# A Nanobody on an Imm33-Domain Immunity Protein: Reading an Interface Mutation by Mutation

The target is an Imm33 domain-containing immunity protein from Ferrimonadaceae; the sequence may be one domain of it. Immunity proteins typically protect bacteria from toxins. The binder is a nanobody, and both chains are numbered sequentially as shown.

Target: MTDSQVTQGHRAEWLIVSQQVLDGALPGFVYRERPMGVGDSGWRVFSGEESGEYLAVPAHTQLLGCSELLARLPELAPQLVGPVGRVWERLDGRWTRVSDQGESE

Starting design: QVQLVESGGGLVRPGGSLRLSCAASGSVRMIVNAGWYRQAPGKQRELVARISLFLFTEYADSVKGRFTISRDNAKNAVYLQMNSLKPEDTAVYYCNAFIRGDRVEDYWGQGTQVTVSS

Predicted starting complex, target first:
């Protein structure tokens, strides 16, 4: 890992990741929403198999450094790129950029 | 196919209350973000309230302290409790939701009229 990668500011930020992903499920639904507070990248990383009920339970998600998640799952680096409103979905093993979530948000 | 249906609108006197409901039906795997917008005659549609998957909320300044947005993920429903209603709250209220179903898409309801009048 080179020094140039250490200087990218977004790597010091945190994201929300589901416990299913941390437990080994492949990521399949990734989006960026408006940050909740200082240091929040706005990125949310899910398997895509979670229900909304599951994700609303605080114990079923974790705050994790963007750099720490990328160290565990380096293949996600291309998906953690884009503005607020960006949406990615894995379909048939391939990442697809879905339409960006609403501009007024 | 996903459909959003609003209900709970009507005529109410100033100071009264209404509860709007928005139910998502069809192939709904997850409501990601949802909100209520309103449009009065001759005005632009404006945000009233939003709620995230993690239950963070945002309100227009004009409704803070009077309106409360909530969601019930088991029922795929979003609600707007409107208290201390004023004539300036008169508008068509639209439910909006970013929904993961067969596809991830943004949906709008057809609107429900709220009229606050003496």
């Amino acid at each position: 890992m080179t020094d140039s990668q250490v200087t990218q500011g977004h790597r010091a930020e945190w994201l929300i990741v589901s416990q299913q992903v941390l437990d080994g499920a492949l990521p399949g639904f990734v989006y960026r929403e408006r940050p909740m507070g200082v240091g929040d990248s706005g990125w949310r990383v899910f398997s895509g198999e979670e229900s909304g009920e599951y994700l609303a339970v605080p114990a079923h998600t974790q705050l994790l450094g963007c750099s720490e998640l990328l160290a565990r799952l380096p293949e996600l680096a291309p998906q953690l790129v884009g503005p607020v409103g960006r949406v990615w979905e894995r379909l048939d093993g391939r990442w697809t950029r879905v339409s960006d979530q609403g501009e007024s948000e | 196919q996903v459909q959003l249906v609003e209900s709970g609108g009507g005529l109410v006197r100033p100071g009264g209350s209404l509860r709007l409901s928005c139910a998502a039906s069809g192939s709904v795997r997850m409501i990601v973000n949802a909100g209520w917008y309103r449009q009065a005659p001759g005005k632009q549609r404006e945000l009233v309230a939003r709620i995230s998957l993690f239950l963070f909320t945002e309100y227009a300044d004009s409704v803070k302290g009077r309106f409360t947005i909530s969601r019930d993920n088991a029922k795929n429903a979003v609600y707007l409790q409107m208290n201390s209603l004023k004539p300036e709250d008169t508008a068509v209220y639209y439910c909006n939701a970013f929904i993961r179903g067969d596809r991830v898409e943004d949906y709008w309801g057809q609107g429900t009229q709220v009229t606050v009048s003496s």

The site on the target mixes greasy and charged ground. Strands supply F29, Y31, F46 and V87, with the acid E89 among them. Loops add G48, the acid E49 and the base R34, and a helix adds L55. In the starting design, the binder's first loop (CDR1) places R29, M30 and V32 here, its second (CDR2) places L53, F54, F56 and E58, and its third (CDR3) places F98, R100 and V104.

Structures and outcomes alike are computed: interfaces were generated by a model and then scored to predict the effect on binding, and nothing was measured. Each design below alters the best design so far, which at first is the starting design.

## 1. R100I

The first design carries R100I, in CDR3. Set against the best design so far, this variant is predicted to bind more weakly, so the starting design stays. The binder's R100 lies on the target's F29 and G48, its side chain hydrogen-bonds to the backbone of G48, and it forms a salt bridge with E89. I100 keeps only the contact with F29. Isoleucine has neither charge nor polar groups in its side chain, which probably explains the loss.

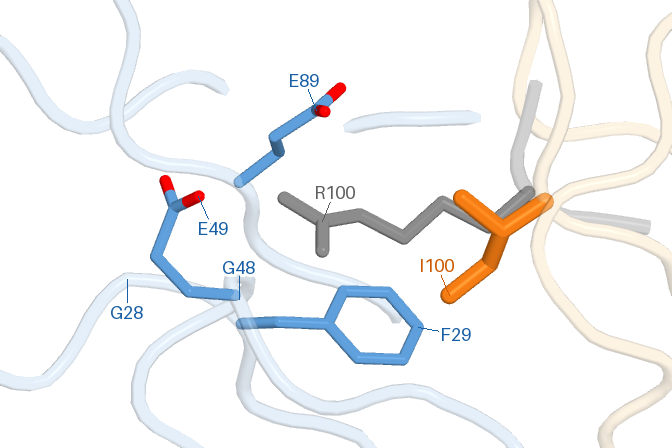
R100I, with the old side chain in gray, the new one in orange and the target's G28, F29, G48, E49 and E89 in blue. The close-ups each come from a single predicted structure, whose polar contacts are dashed; some don't hold up in repeat predictions, and the text doesn't count them.

## 2. N33S

This design carries N33S, at the end of CDR1. After the mutation, the binder is predicted to hold the target about as tightly as the best design so far does, and the starting design is kept. N33 only brushes the target's E33 and Q101, and S33 only brushes Q101. Exchanging one small polar side chain for another at a light contact would be expected to matter little.

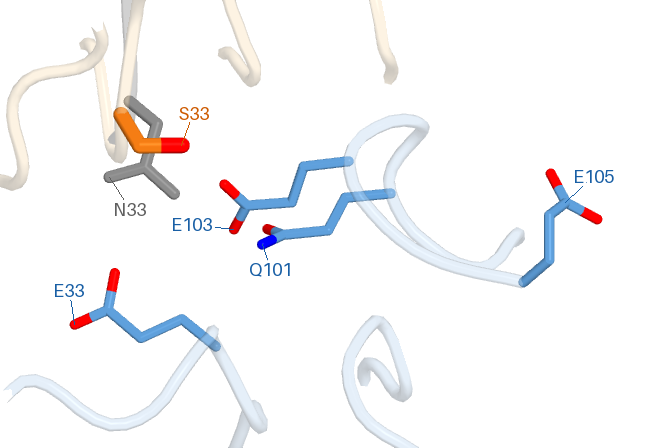
N33S, beside the target's E33, Q101, E103 and E105.

## 3. R100P + V104A

Two CDR3 mutations come together here, R100P and V104A. Predicted binding strength seems lower than for the best design so far, which remains the starting design. P100 still touches the target's F29 but loses the hydrogen bond to G48 and the salt bridge with E89. A104 makes only light contact with E89 and V98, where V104 packed against F29 and V98. Losing arginine's charge is a likely contributor, but the pair cannot be separated.

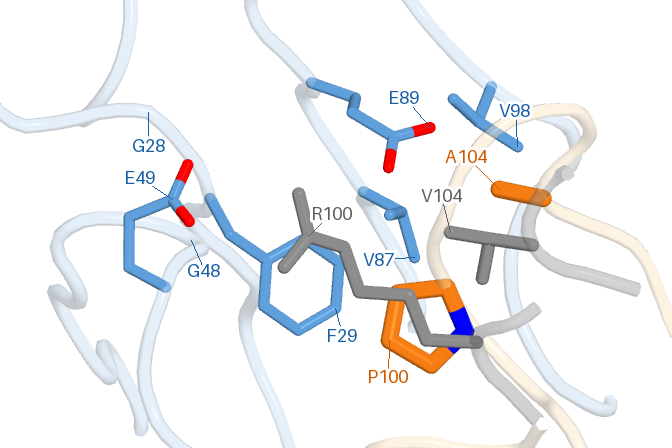
R100P and V104A, near the target's G28, F29, G48, E49, V87, E89 and V98.

## 4. R29H

This design carries R29H, in CDR1. When it is introduced into the best design so far, predicted binding holds steady, and the starting design is still the one carried forward. The R29 side chain hydrogen-bonds to the backbone of the target's G48 and forms a salt bridge with E49. H29 gives up the salt bridge, but its side chain hydrogen-bonds to the backbone of both G48 and E50. The added hydrogen bond may offset the lost ion pair.

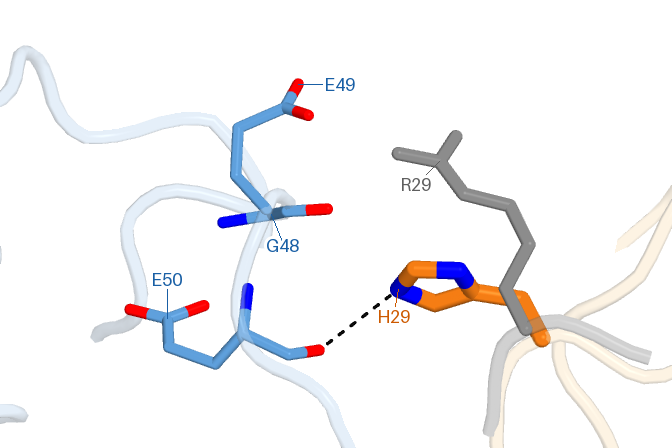
R29H, facing the target's G48, E49 and E50.

## 5. F56L

This design carries F56L, in CDR2. The mutation appears to boost predicted binding, and it becomes the best design so far. F56 packs against the target's M36, whereas L56 rests on R34. Contacts also appear elsewhere: the binder's M30 reaches E50, F54 reaches T61, and the backbone of V104 hydrogen-bonds to E89. Leucine is smaller than phenylalanine, which may let neighboring residues settle closer, though the contacts don't prove it.

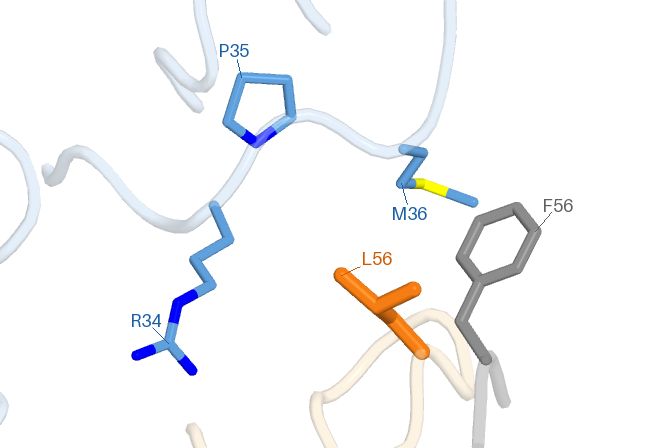
F56L, beside the target's R34, P35 and M36.

## 6. R29T + V32Y

Two CDR1 mutations are paired here, R29T and V32Y. The thing to know about this pair is that it is predicted to weaken the interaction greatly, so the F56L design stays. T29 only grazes the target's E50 and G52, losing R29's salt bridge with E49 and its hydrogen bonds to G48 and G52. Y32 keeps F29 but not Y31, and the binder's R100 no longer packs on F29. Threonine's lack of charge fits the lost salt bridge; the share owed to tyrosine is unknown.

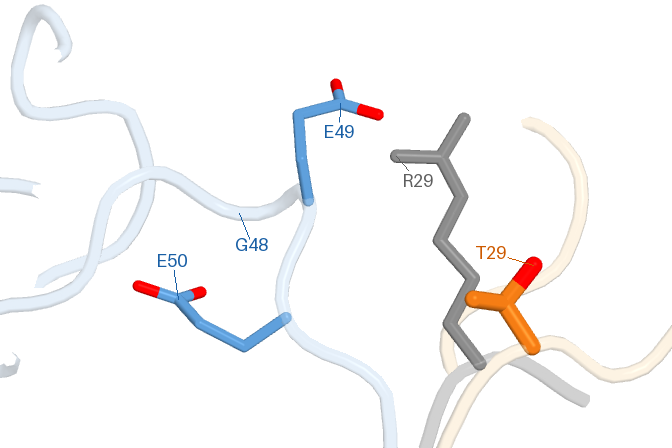
R29T, from the paired design, near the target's G48, E49 and E50.

## 7. F98G

This design carries F98G, in CDR3. Compared with the best design so far, the variant is predicted to bind far more weakly, and it is not carried forward. F98 packs against the target's V87 and Q101; G98 merely grazes Q101. Contacts from the binder's M30 to E50 and from V104 to E89 also go. Glycine has no side chain to cover this patch, the likeliest reason for so large a drop.

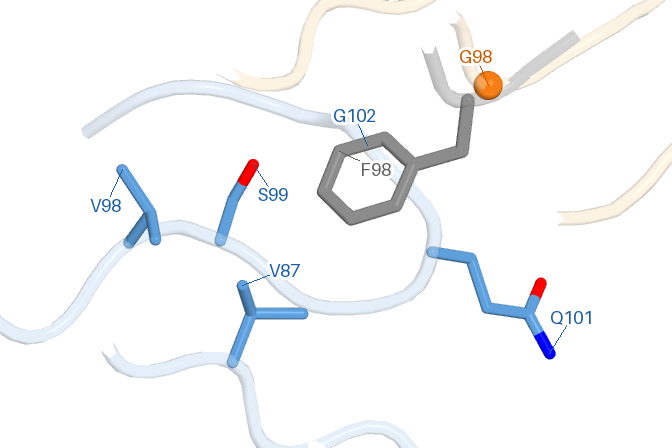
F98G, near the target's V87, V98, S99, Q101 and G102.

## 8. N33I

This design carries N33I, at the CDR1 position already tried as serine. With it, the binder is predicted to hold the target more loosely than the best design so far does, and the F56L design remains. N33 touches the target's Q101 lightly, while I33 packs against G102. The variant therefore gains a contact and still ranks lower. A greasy side chain may suit this polar spot poorly, but the contacts alone don't settle it.

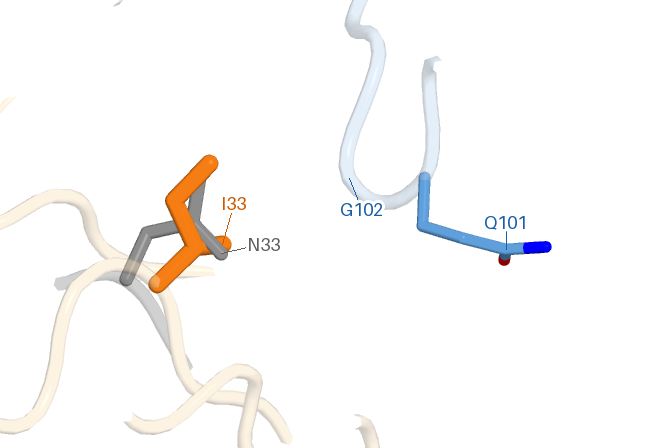
N33I, beside the target's Q101 and G102.

## 9. F54Y + R100H

This design joins F54Y in CDR2 to R100H in CDR3. Its predicted binding strength seems lower than that of the best design so far, which stays as it was. Y54 keeps F54's packing on the target's I16, M36, R44 and F46 but loses T61. H100 still packs on F29 and G48, without R100's hydrogen bond to G48 or its salt bridge with E89. The missing polar links at position 100 are a plausible cause, though the tyrosine may contribute.

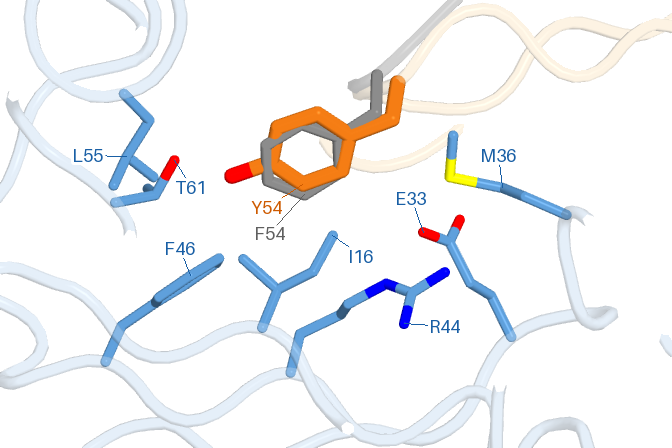
F54Y, from the paired design, among the target's I16, E33, M36, R44, F46, L55 and T61.

## 10. V32S + R103V

This design joins V32S in CDR1 to R103V in CDR3. When the two enter the best design so far, predicted binding declines sharply, and the F56L design is kept. V32 packs against the target's F29 and Y31; S32 just touches Y31. R103 sits lightly by E89 and L91, and V103 has no steady contact. The binder's R50 also ends up near the target's R34, a pairing of like charges. Serine's small, polar side chain covers aromatic rings poorly, which may be part of the story.

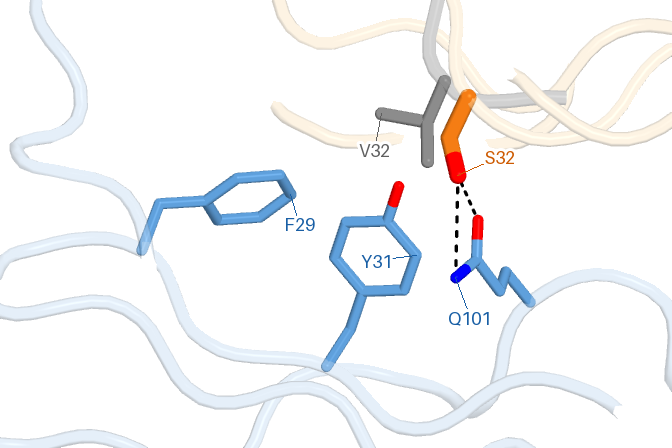
V32S, from the paired design, near the target's F29, Y31 and Q101.

## 11. R29A

This design carries R29A, in CDR1. The mutation appears to compromise predicted binding, so the best design so far is unchanged. R29 offers a side-chain hydrogen bond to the backbone of the target's G48, a salt bridge with E49 and a backbone-to-backbone hydrogen bond with G52. A29 has none of these and only skims E50, S51 and G52. Alanine's side chain can neither carry charge nor hydrogen-bond, a reasonable explanation for the drop.

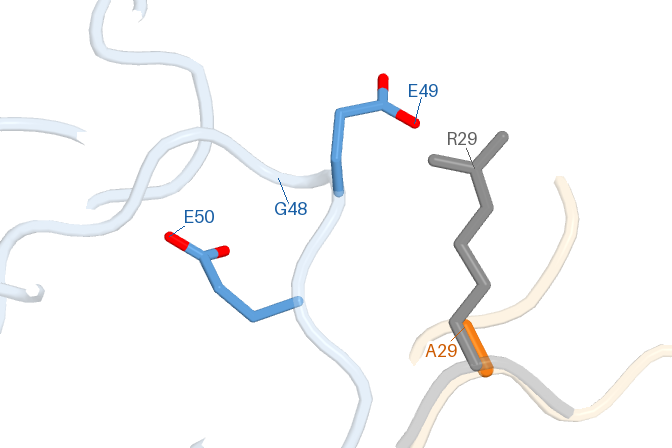
R29A, facing the target's G48, E49 and E50.

## 12. F54E + V104K

This design joins F54E in CDR2 to V104K in CDR3. The thing to know about the pair is that it is predicted to weaken the interaction greatly, and the F56L design stays. The whole binder shifts on the target. E54 keeps only I16 from F54's broad set of contacts, and K104 has no steady contact, where V104 packed on F29 and E89. The R29 salt bridge with E49 also disappears. Putting charges where greasy side chains sat likely costs binding, with the blame undivided.

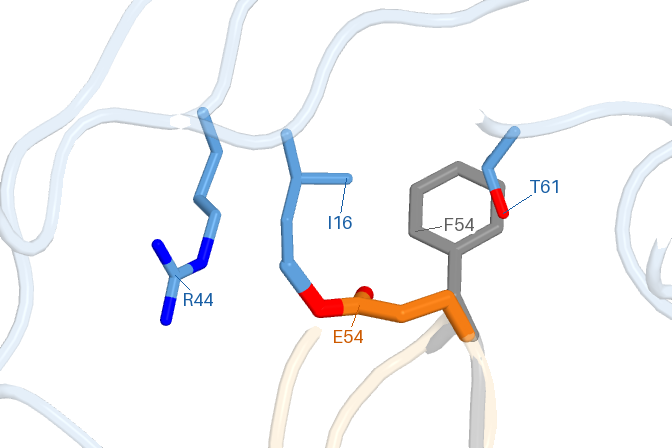
F54E, from the paired design, near the target's I16, R44 and T61, with the old binder laid onto the new pose.

## 13. V32I + R100I

This design joins V32I in CDR1 to R100I in CDR3. Next to the best design so far, the variant is predicted to bind far more weakly, and it is set aside. I32 keeps V32's packing on the target's F29 and Y31. I100 keeps F29 but loses the hydrogen bond to G48 and the salt bridge with E89, and R29's salt bridge with E49 goes too. The lost charge pairing is the clearest change, although the valine swap cannot be cleared.

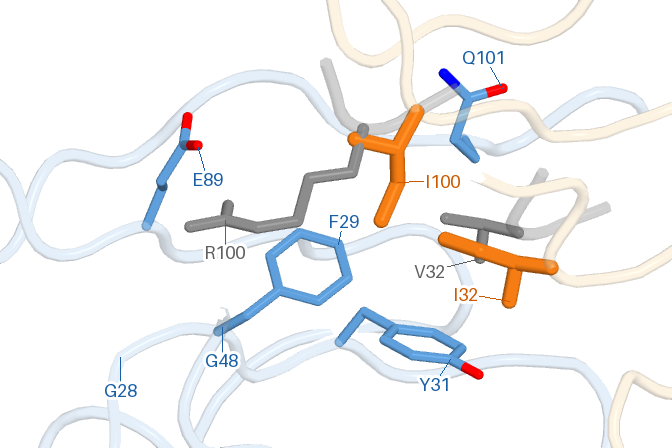
V32I and R100I, near the target's G28, F29, Y31, G48, E89 and Q101.

## 14. R29N + V104A

This design joins R29N in CDR1 to V104A in CDR3. After both, the binder is predicted to hold the target more tightly than the best design so far does, and the pair is carried forward alongside F56L. N29 keeps the backbone-to-backbone hydrogen bond with the target's G52 but not R29's links to G48 and E49. A104 still packs on F29, and its backbone still hydrogen-bonds to E89. The binder's E58 loses its salt bridge with R34. The contacts don't explain the gain, and neither mutation can claim it alone.

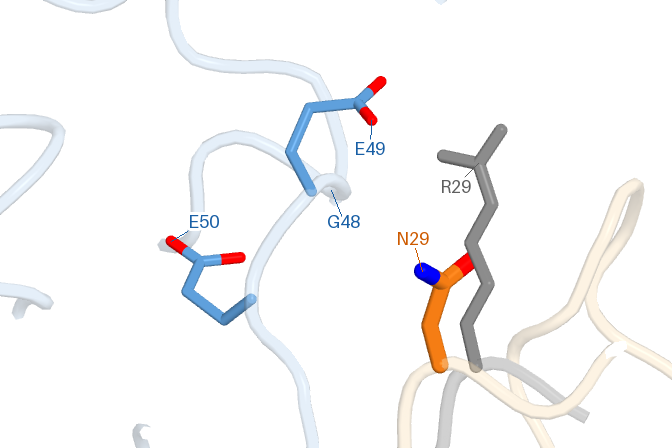
R29N, from the paired design, facing the target's G48, E49 and E50.

## 15. M30F

This design carries M30F, in CDR1. Predicted binding strength seems higher than for the best design so far, and the mutation is carried forward. M30 packs on the target's F29, F46 and L55; F30 keeps all three and adds E50. The neighboring N29 side chain now hydrogen-bonds to the backbone of E49 and E50. A broad aromatic ring suits this largely greasy patch, which may account for the improvement.

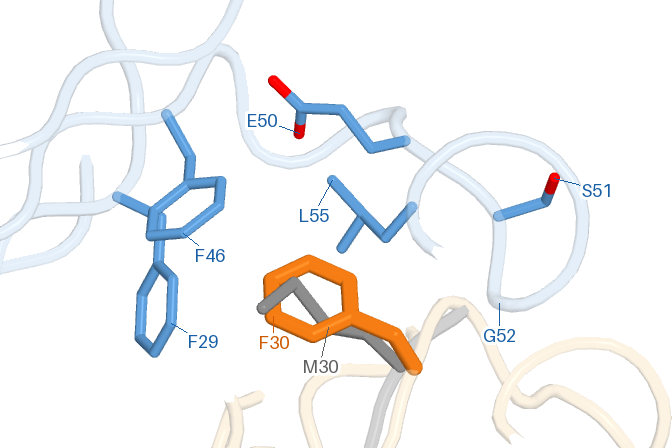
M30F, among the target's F29, F46, E50, S51, G52 and L55.

## 16. E58Q

This design carries E58Q, in CDR2. When it is introduced into the best design so far, predicted binding holds steady, and E58 is kept. Both E58 and Q58 only brush the target's R34. Since the glutamate no longer forms a salt bridge there, removing its charge would be expected to cost little.

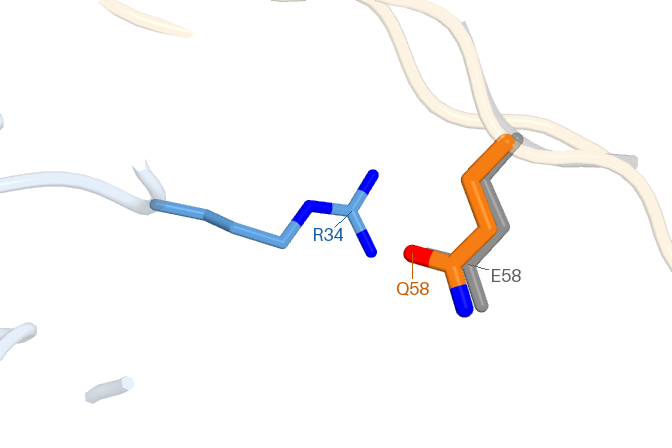
E58Q, beside the target's R34.

## The design that emerges

The overall best is the design with R29N, M30F, F56L and V104A, predicted to bind far better than the starting design.

Final design: QVQLVESGGGLVRPGGSLRLSCAASGSVNFIVNAGWYRQAPGKQRELVARISLFLLTEYADSVKGRFTISRDNAKNAVYLQMNSLKPEDTAVYYCNAFIRGDRAEDYWGQGTQVTVSS

Its modelled interface is a confident one. Besides the contacts already described, the binder's N33 hydrogen-bonds to the target's Q101, and R103 forms a salt bridge with E89 while packing on L91.

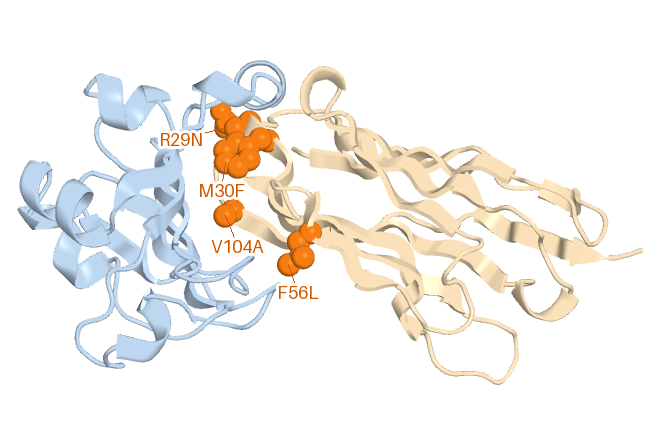
The whole final complex, with the target pale blue, the binder pale orange and the side chains that differ from the start as orange spheres.

## What this target wants from a binder

The predictions favor greasy side chains over the target's hydrophobic ground. Position 98 needs bulk against V87 and Q101, since glycine there is costly. Position 30 does better with phenylalanine than methionine, and position 56 better with leucine than phenylalanine. F54 and V32 are best kept: every replacement tried ranked lower, though always with a second mutation.

Position 100 calls for arginine, which answers both E89 and the backbone of G48. Isoleucine alone falls short, and proline and histidine also fared worse in pairs. Position 29 favors a polar side chain that can hydrogen-bond. Histidine holds level and asparagine belongs to a winning pair, so a positive charge seems dispensable, while alanine loses ground. Threonine was tried only in a poor pair.

Position 104 accepts alanine in the best design, yet alanine also appeared in a weaker pair, so its own effect is open; lysine, likewise paired, fared badly. Position 33 tolerates serine but not isoleucine, and position 58 is indifferent to losing its charge. Above all, the predictions advise against stripping the arginine from position 100 or the aromatic ring from position 98, and they caution against placing charge at position 54.